The target is a DUSP domain-containing protein, possibly just one domain of it: MDENVFHSCWTCPKAKKYWKMIQTWLEELTKNKIDFVPELFLLGIIKKNYNRKMKYLILHILTAARISYAQYWKKNSIPPDGLIIKKNLECVEMDKLTMELKGKTDTEYNAVWETWFIWIDNRYKIQNINNVYNK

Our starting design is a 63-residue minibinder: QSLIEIVKELAENGNFEEGLYALQEEAIEYLEENDDDDEEAYKEFVEEMKEAFEILMKAYFNQ

Structure prediction before any mutation:
């Protein structure tokens, strides 16, 4: 891989901070250790034996993360959480369209994205509880 | 049309997000079509993904 591309996307301090945050999200979501390697985060190459639904979910989350990072490459800060979540929602819609073109059912769609929706719901639930007590 | 041809065209037209989605589709396709034990298919997949990503990001960084 080109040295400048690899540095800007992986080895520089901003990139490391960003991908560590995404690793944390993936570990929360999968309830499993996620190896911190560039092949996974930059390319979407999964060697670990996850079930198929989890592999699909990891791939979509990482695509949204790559797009969000690219939008912020000239900035001194990493993308805000809201931007990354918005890109994940766009990936959900892209996946829905792809599944419709492949003739897959709504049940198959829900099975792929159920874990992500649960993770988002828990995130909002915890945040609301904290806001109530911290008023 | 190969991933590299797709990605080169997308990069030339400034469609960088679409290029990253193309990488996602290739990874999904590999996942659906290949056994974990096929080392040669894995090596070909890895090299193609590296080249595609490099093409996209070089073009994006040079805007």
């Amino acid at each position: 891989m080109d040295e400048n591309v690899f540095h800007s996307c992986w080895t520089c301090p901003k990139a490391k901070k960003y991908w560590k945050m995404i690793q944390t999200w993936l570990e929360e979501l999968t309830k499993n250790k996620i190896d911190f390697v560039p092949e996974l985060f930059l390319l979407g190459i999964i060697k670990k034996n996850y079930n198929r639904k989890m592999k699909y979910l990891i791939l979509h989350i990482l695509t949204a993360a790559r797009i969000s990072y690219a939008q912020y490459w000239k900035k001194n800060s990493i993308p805000p959480d809201g931007l990354i979540i918005k890109k994940n929602l766009e990936c959900v819609e892209m996946d829905k369209l792809t599944m419709e073109l492949k003739g897959k059912t709504d049940t198959e769609y829900n099975a792929v994205w159920e874990t992500w929706f649960i993770w988002i719901d828990n995130r909002y639930k915890i945040q609301n509880i904290n806001n109530v007590y911290n008023k | 049309q190969s991933l590299i041809e797709i990605v080169k065209e997308l990069a030339e037209n400034g469609n960088f997000e679409e290029g990253l989605y193309a990488l996602q589709e290739e990874a999904i396709e590999y996942l659906e079509e290949n056994d974990d034990d096929d080392e040669e298919a894995y090596k070909e997949f890895v090299e193609e993904m590296k080249e595609a990503f490099e093409i996209l990001m070089k073009a994006y960084f040079n805007q």

The binder lays two helices against a mostly helical site. Helix 2 runs along the target's Y56, L59, H60, T63 and I67, with K87 and E90 near one end. Helix 3 covers a largely nonpolar patch formed by the target's V5, C9, L42, L43, I45 and W73. Every substitution is in the binder, and the partners it touches are the target's. All the structures and binding outcomes we discuss come from a model, not from measurement.

## Step 1: E17L, Y21N, E32A, F61L

We begin with four substitutions. E17 pairs with the target's K87, Y21 rests on T63, I67 and C91, E32 hydrogen-bonds to Y56, and F61 lies against S8, C9 and W73. The variant is predicted to bind far worse, and we keep the start. No reliable pose emerges, perhaps because polar links and aromatic surface go together.

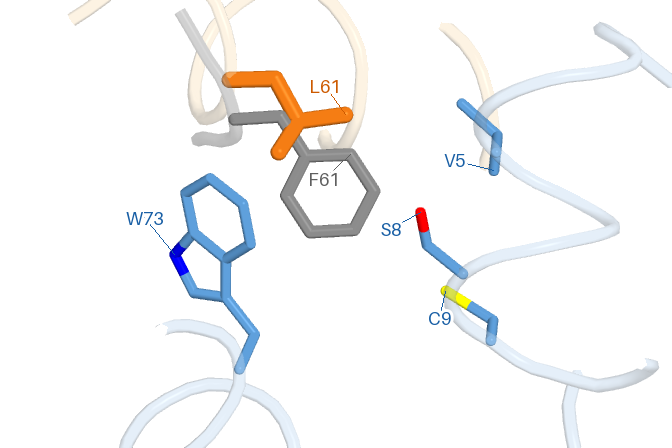
F61L on the earlier pose, old side chain gray and new orange, with the target's V5, S8, C9 and W73 in blue. Each close-up shows one of several predicted models, with close polar atoms joined by dashes; the description keeps to bonds found in a majority of the models.

## Step 2: Q24D, L31I

Q24 touches the target's H60 and hydrogen-bonds to T63, while L31 leans on K55. This pair is predicted to bind better and becomes the working design. D24 hydrogen-bonds to both H60 and T63, and I31 reaches R52 and Y56 as well as K55. A short carboxylate may suit those polar neighbors, though either substitution could be responsible.

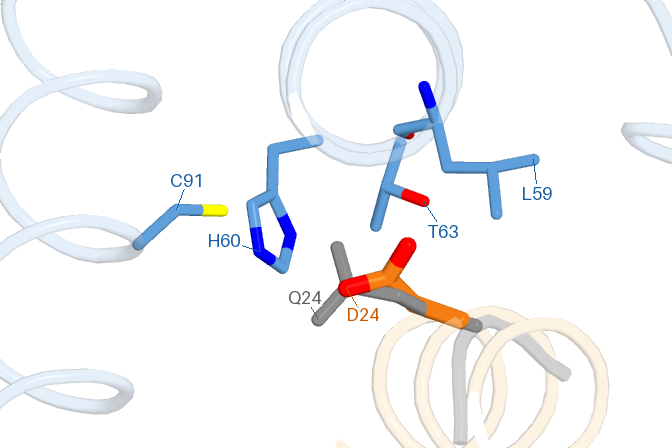
Q24D beside the target's L59, H60, T63 and C91.

## Step 3: Y21H, V46I

Y21 spans the target's T63, I67 and C91, and V46 meets I45. The change is computed to be strongly unfavorable, so we drop it. I46 still meets I45, but H21 retains only I67, and D24 loses its bond to H60. Histidine may be too short for this position.

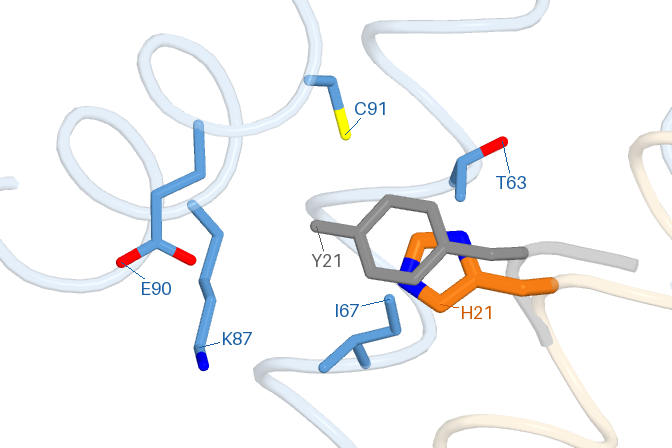
Y21H with the target's T63, I67, K87, E90 and C91.

## Step 4: K50V, F53W

K50 touches the target's L43, and F53 nestles among M1, V5, C9, L42 and L43. By the score, the variant is inferior and is set aside. W53 keeps those partners, but V50 hardly reaches L43, and the binder's M49 and M57 lose contacts. The bulkier ring may push its neighbors away.

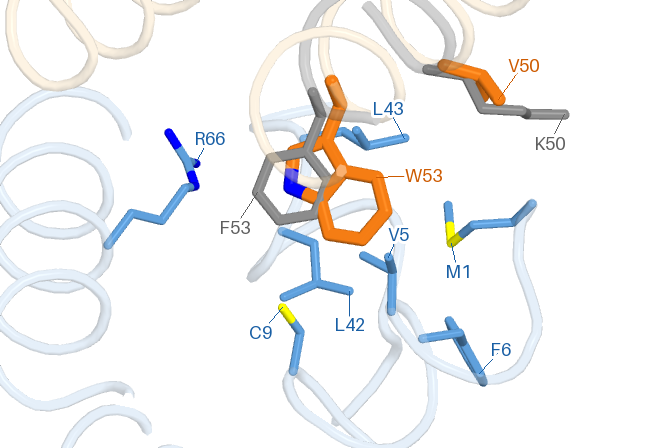
F53W and K50V near the target's M1, V5, C9, L42 and L43.

## Step 5: V46A, E48A

V46 sits against the target's I45, while E48 has no lasting partner. The two alanines are expected to help, and we carry both forward. A46 only grazes I45, and the binder's K50 now reaches M1. The contacts explain little here, although alanine's preference for helices might contribute.

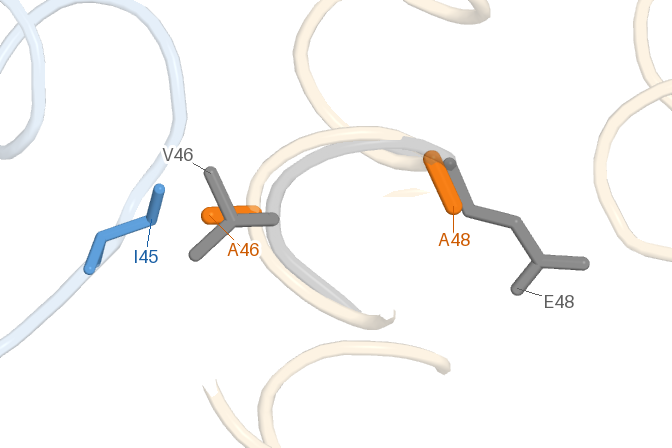
V46A and E48A with the target's I45.

## Step 6: E25K, E32L, K58R, Y60N

E25 brushes the target's T98, E32 bonds to Y56 and K104, K58 pairs with D2, and Y60 engages A70 and W73. Together these are expected to hurt, and none is kept. K25 and R58 behave much as before, but L32 merely rests on R52, and N60 leaves W73 while still bonding to A70's backbone. Losing the acid or the tryptophan contact could account for it.

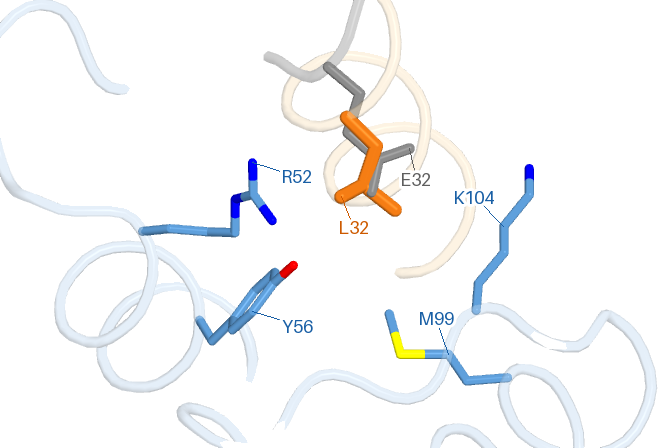
E32L among the target's R52, Y56, M99 and K104.

## Step 7: E17D, I31T, K58L, F61V

E17 bonds to the target's Q71 and K87, I31 touches K55 and Y56, K58 pairs with D2, and F61 covers V5, S8, C9 and W73. Predicted binding is much worse, so the working design stands. D17 and T31 keep their partners, L58 gives up the salt bridge, and V61 reaches only W73. Valine plausibly leaves too much of the patch uncovered.

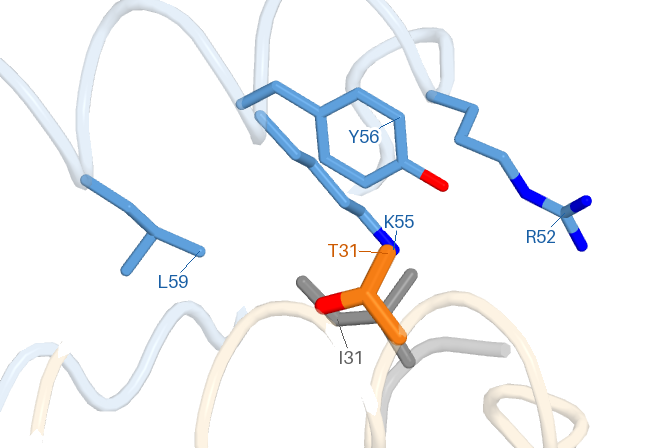
I31T beside the target's R52, K55, Y56 and L59.

## Step 8: L20R, K58R

L20 lies against the target's R66 and I67, and K58 pairs with D2. This combination is far inferior by the score, and we discard it. The model cannot place it with confidence. Since R58 kept its salt bridge in step 6, suspicion falls on R20, a positive charge brought up against R66.

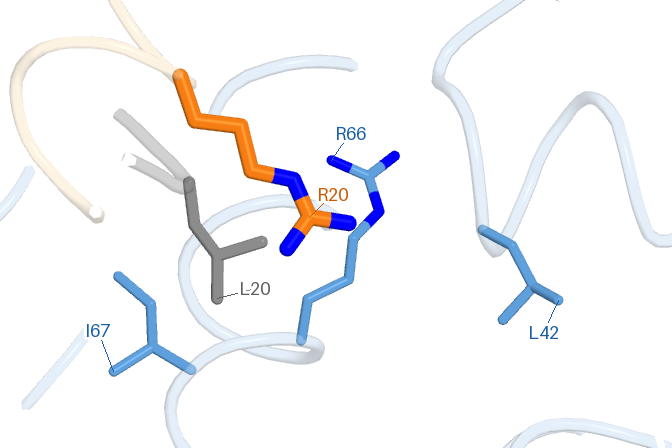
L20R on the earlier pose, with the target's L42, R66 and I67.

## Step 9: Y21N, F53M, E54Q, Y60F

Y21 covers the target's T63, I67 and C91, and F53 fills the patch around L43. E54 bonds to the backbone of M1 and D2, and Y60 to that of A70. The set is computed to be unfavorable and is dropped. N21 and Q54 make only glancing contact, M53 holds just L43, and F60 has no hydroxyl for A70. The losses are probably cumulative.

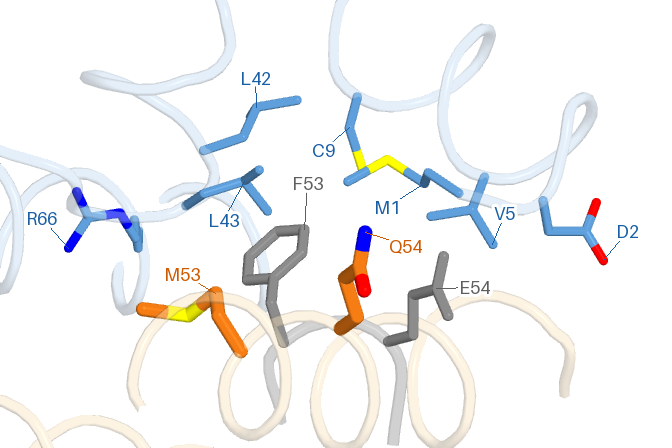
F53M and E54Q near the target's M1, D2, V5, C9, L42 and L43.

## Step 10: L20N, Y60F

Again L20 sits on the target's R66 and I67, and Y60 on A70 and W73. The pair is expected to hurt badly, so we leave it behind. There is no trustworthy pose. F60 still allowed one in step 9, which suggests that a small polar residue at 20 is a poor partner for I67.

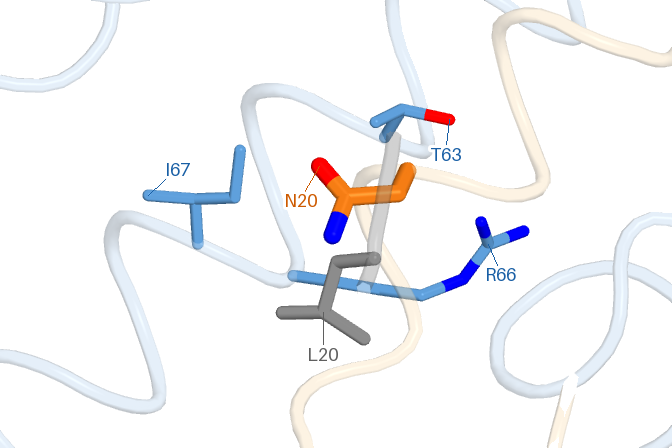
L20N on the earlier pose, with the target's T63, R66 and I67.

## Step 11: Y21R, E32D, Y60R, F61M

Y21 rests on the target's T63, I67 and C91, and E32 bonds to Y56 and K104. Y60 engages A70 and W73, while F61 covers V5, S8, C9 and W73. The result is superior by the score, and all four enter the working design.

R21 lies along I67 and M94, hydrogen-bonds to K87's backbone and forms a salt bridge with E90. D32 pairs with R52 and keeps Y56. R60 preserves the A70 bond and W73 contact despite the nearby positive K74, and M61 touches N4, V5 and W73. Arginine's long stem and charged tip seem well matched to position 21, but we cannot divide the credit.

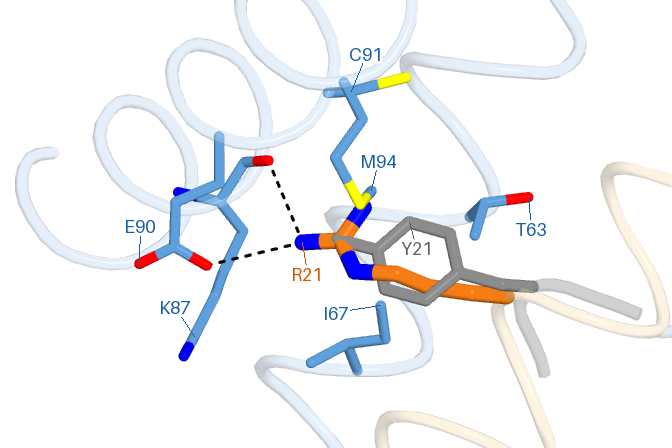
Y21R among the target's T63, I67, K87, E90, C91 and M94.

## Step 12: L20H, D24N, F53H, E54A

L20 touches the target's R66 and I67, D24 bonds to H60 and T63, F53 fills its patch, and E54 bonds to D2's backbone. We get worse predicted binding and keep none of them. H20 and N24 retain most contacts, but H53 holds only L42 and L43, and A54 loses the bond. A smaller, more polar ring likely suits the patch poorly.

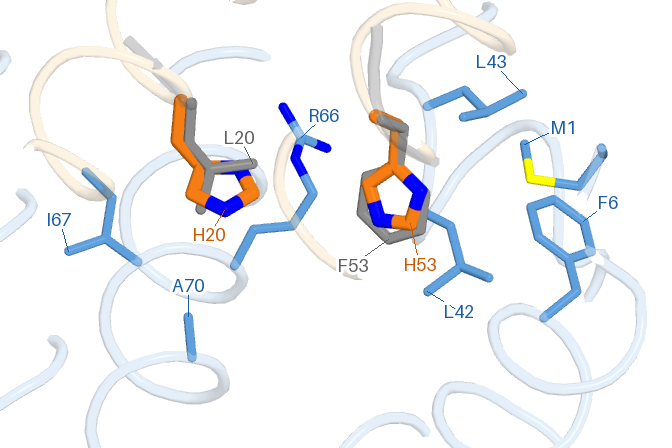
F53H and L20H with the target's M1, L42, L43, R66 and I67.

## Step 13: I31V, K58F

I31 rests on the target's K55 and L59, and K58 pairs with D2. Predicted binding is about the same, and the working design stays. V31 keeps K55 and adds a backbone bond to R52, while F58 trades D2 for V5. That salt bridge appears to be replaceable.

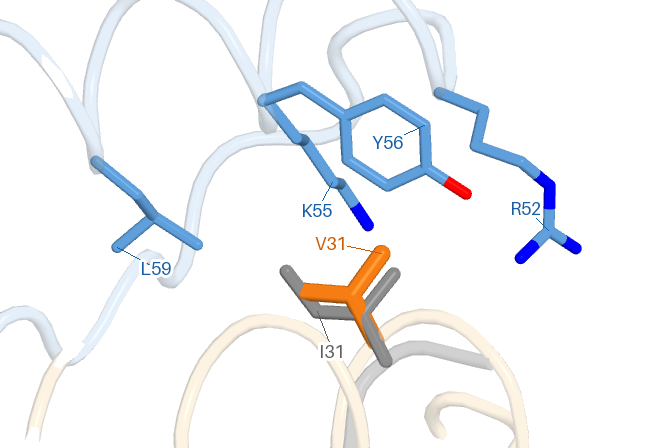
I31V beside the target's R52, K55, Y56 and L59.

## Step 14: D24N, M49F, F53L, M57K

D24 bonds to the target's H60 and T63, M49 and F53 share L43, and M57 spans V5, C9, A70 and W73. These substitutions are computed to be highly unfavorable and are rejected. No dependable pose is found. Burying a lysine in a nonpolar patch is one likely cost, and shrinking residue 53 another.

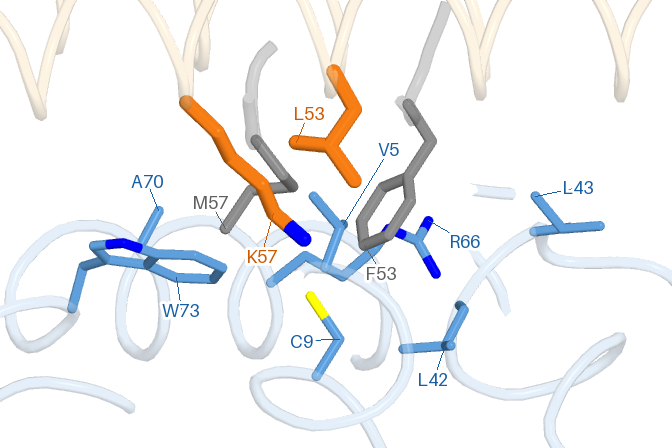
F53L and M57K near the target's V5, C9, L42, L43, A70 and W73.

## Step 15: F53Y, E54D

F53 contacts the target's M1, V5, C9, L42 and L43, and E54 bonds to D2's backbone. The score is essentially level, so we stay with the working design. Y53 keeps the same partners and D54 the same bond, presumably because ring size and charge are preserved.

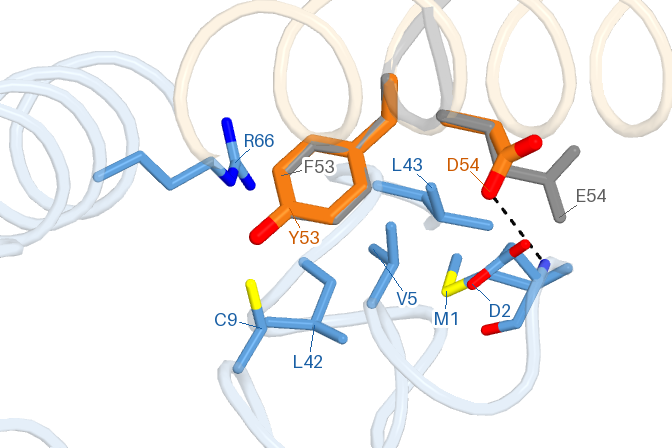
F53Y and E54D with the target's M1, D2, V5, C9, L42 and L43.

## Step 16: D32G, E54Y

D32 bonds to the target's R52 and Y56, and E54 meets M1 and D2. This variant is predicted to bind worse and goes no further. Y54 touches M1, D2 and V5, but G32 has almost no contact, and other helix 2 contacts fall away. Glycine removes the acid and may also loosen the helix.

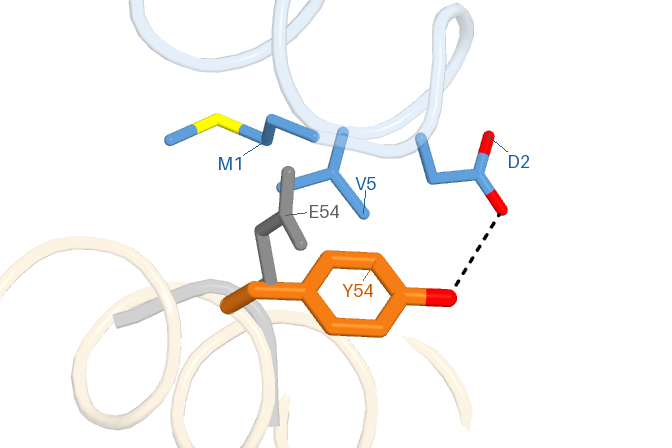
E54Y against the target's M1, D2 and V5.

## Step 17: E54R, R60A

E54 bonds to the backbone of the target's D2, while R60 bonds to that of A70 and lies on W73. The pair is expected to hurt, and we pass on it. Both new residues nearly lose touch with the target. Removing the charge near K74 apparently does not repay the lost bonds and packing.

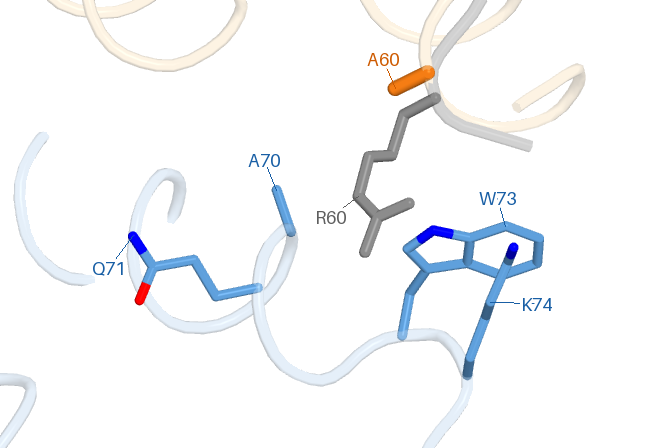
R60A beside the target's A70, Q71, W73 and K74.

## Step 18: R21H, D24S, I28Y, F53I

R21 links to the target's K87 and E90, D24 bonds to H60 and T63, I28 touches Y56, L59 and H60, and F53 fills its patch. By the score this is greatly inferior, so it is not kept. Y28 gains hydrogen bonds to H60 and D95, but H21 retains only I67, S24 only T63, and I53 only L43. Those losses probably outweigh the gain.

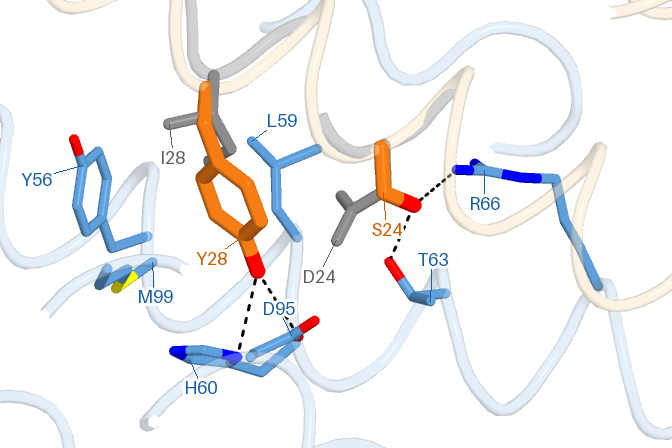
I28Y and D24S near the target's Y56, L59, H60, T63 and D95.

## Step 19: A46F, F53Q

A46 skims the target's I45, and F53 sits among M1, V5, C9, L42 and L43. The change is computed to be unfavorable and is dropped. F46 gains packing on L43 and I45, while Q53 keeps only L43. A ring at 46 seems unable to replace the one at 53.

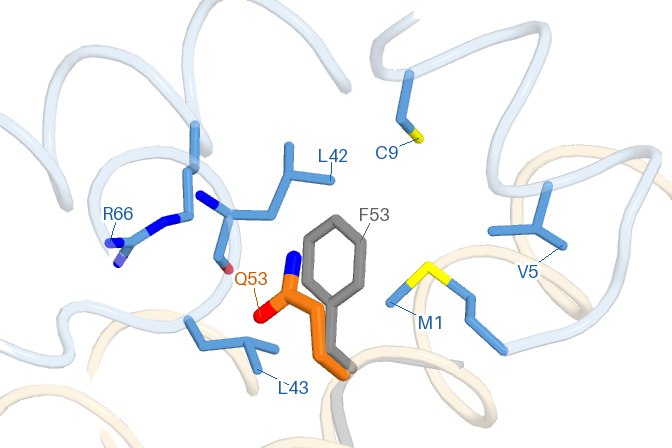
F53Q with the target's M1, V5, C9, L42 and L43.

## What this target wants

The best design is the one from step 11, carrying Y21R, Q24D, L31I, E32D, V46A, E48A, Y60R and F61M. It is predicted to bind far better than the start, with a confidently modelled interface.

Its sequence is: QSLIEIVKELAENGNFEEGLRALDEEAIEYIDENDDDDEEAYKEFAEAMKEAFEILMKARMNQ

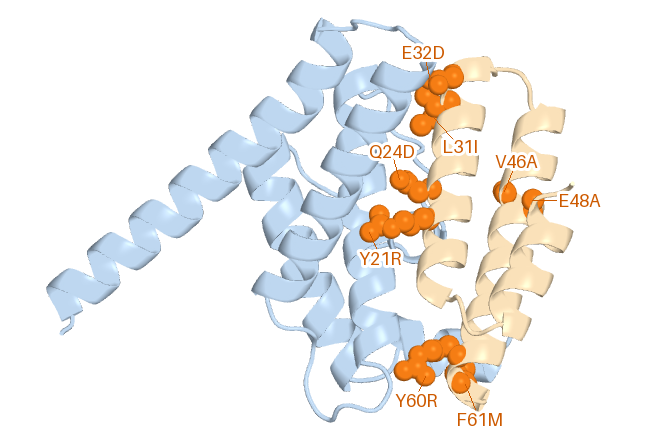
The final complex, target pale blue and binder pale orange, with side chains that differ from the start as orange spheres.

Because substitutions always came in groups, these lessons are inferences. On helix 2, the predictions favor leucine at 20 against the target's I67, and a long residue at 21, particularly arginine reaching E90. They favor aspartate at 24 for H60 and T63, nonpolar residues at 28 and 31, and an acid at 32 for R52 and Y56.

On helix 3, they favor phenylalanine or tyrosine at 53 and methionine at 57 over the target's nonpolar patch, with an acid at 54 bonding to D2's backbone. Position 60 seems to need both a hydrogen-bond donor for A70 and enough length to cover W73. Methionine or phenylalanine suits 61, alanine suffices at 46, and 58 looks more tolerant.

They disfavor polar or positive residues at 20, short ones at 21, removing the acid at 32, lysine at 57, and anything at 53 that strays far from the size and character of a phenyl ring.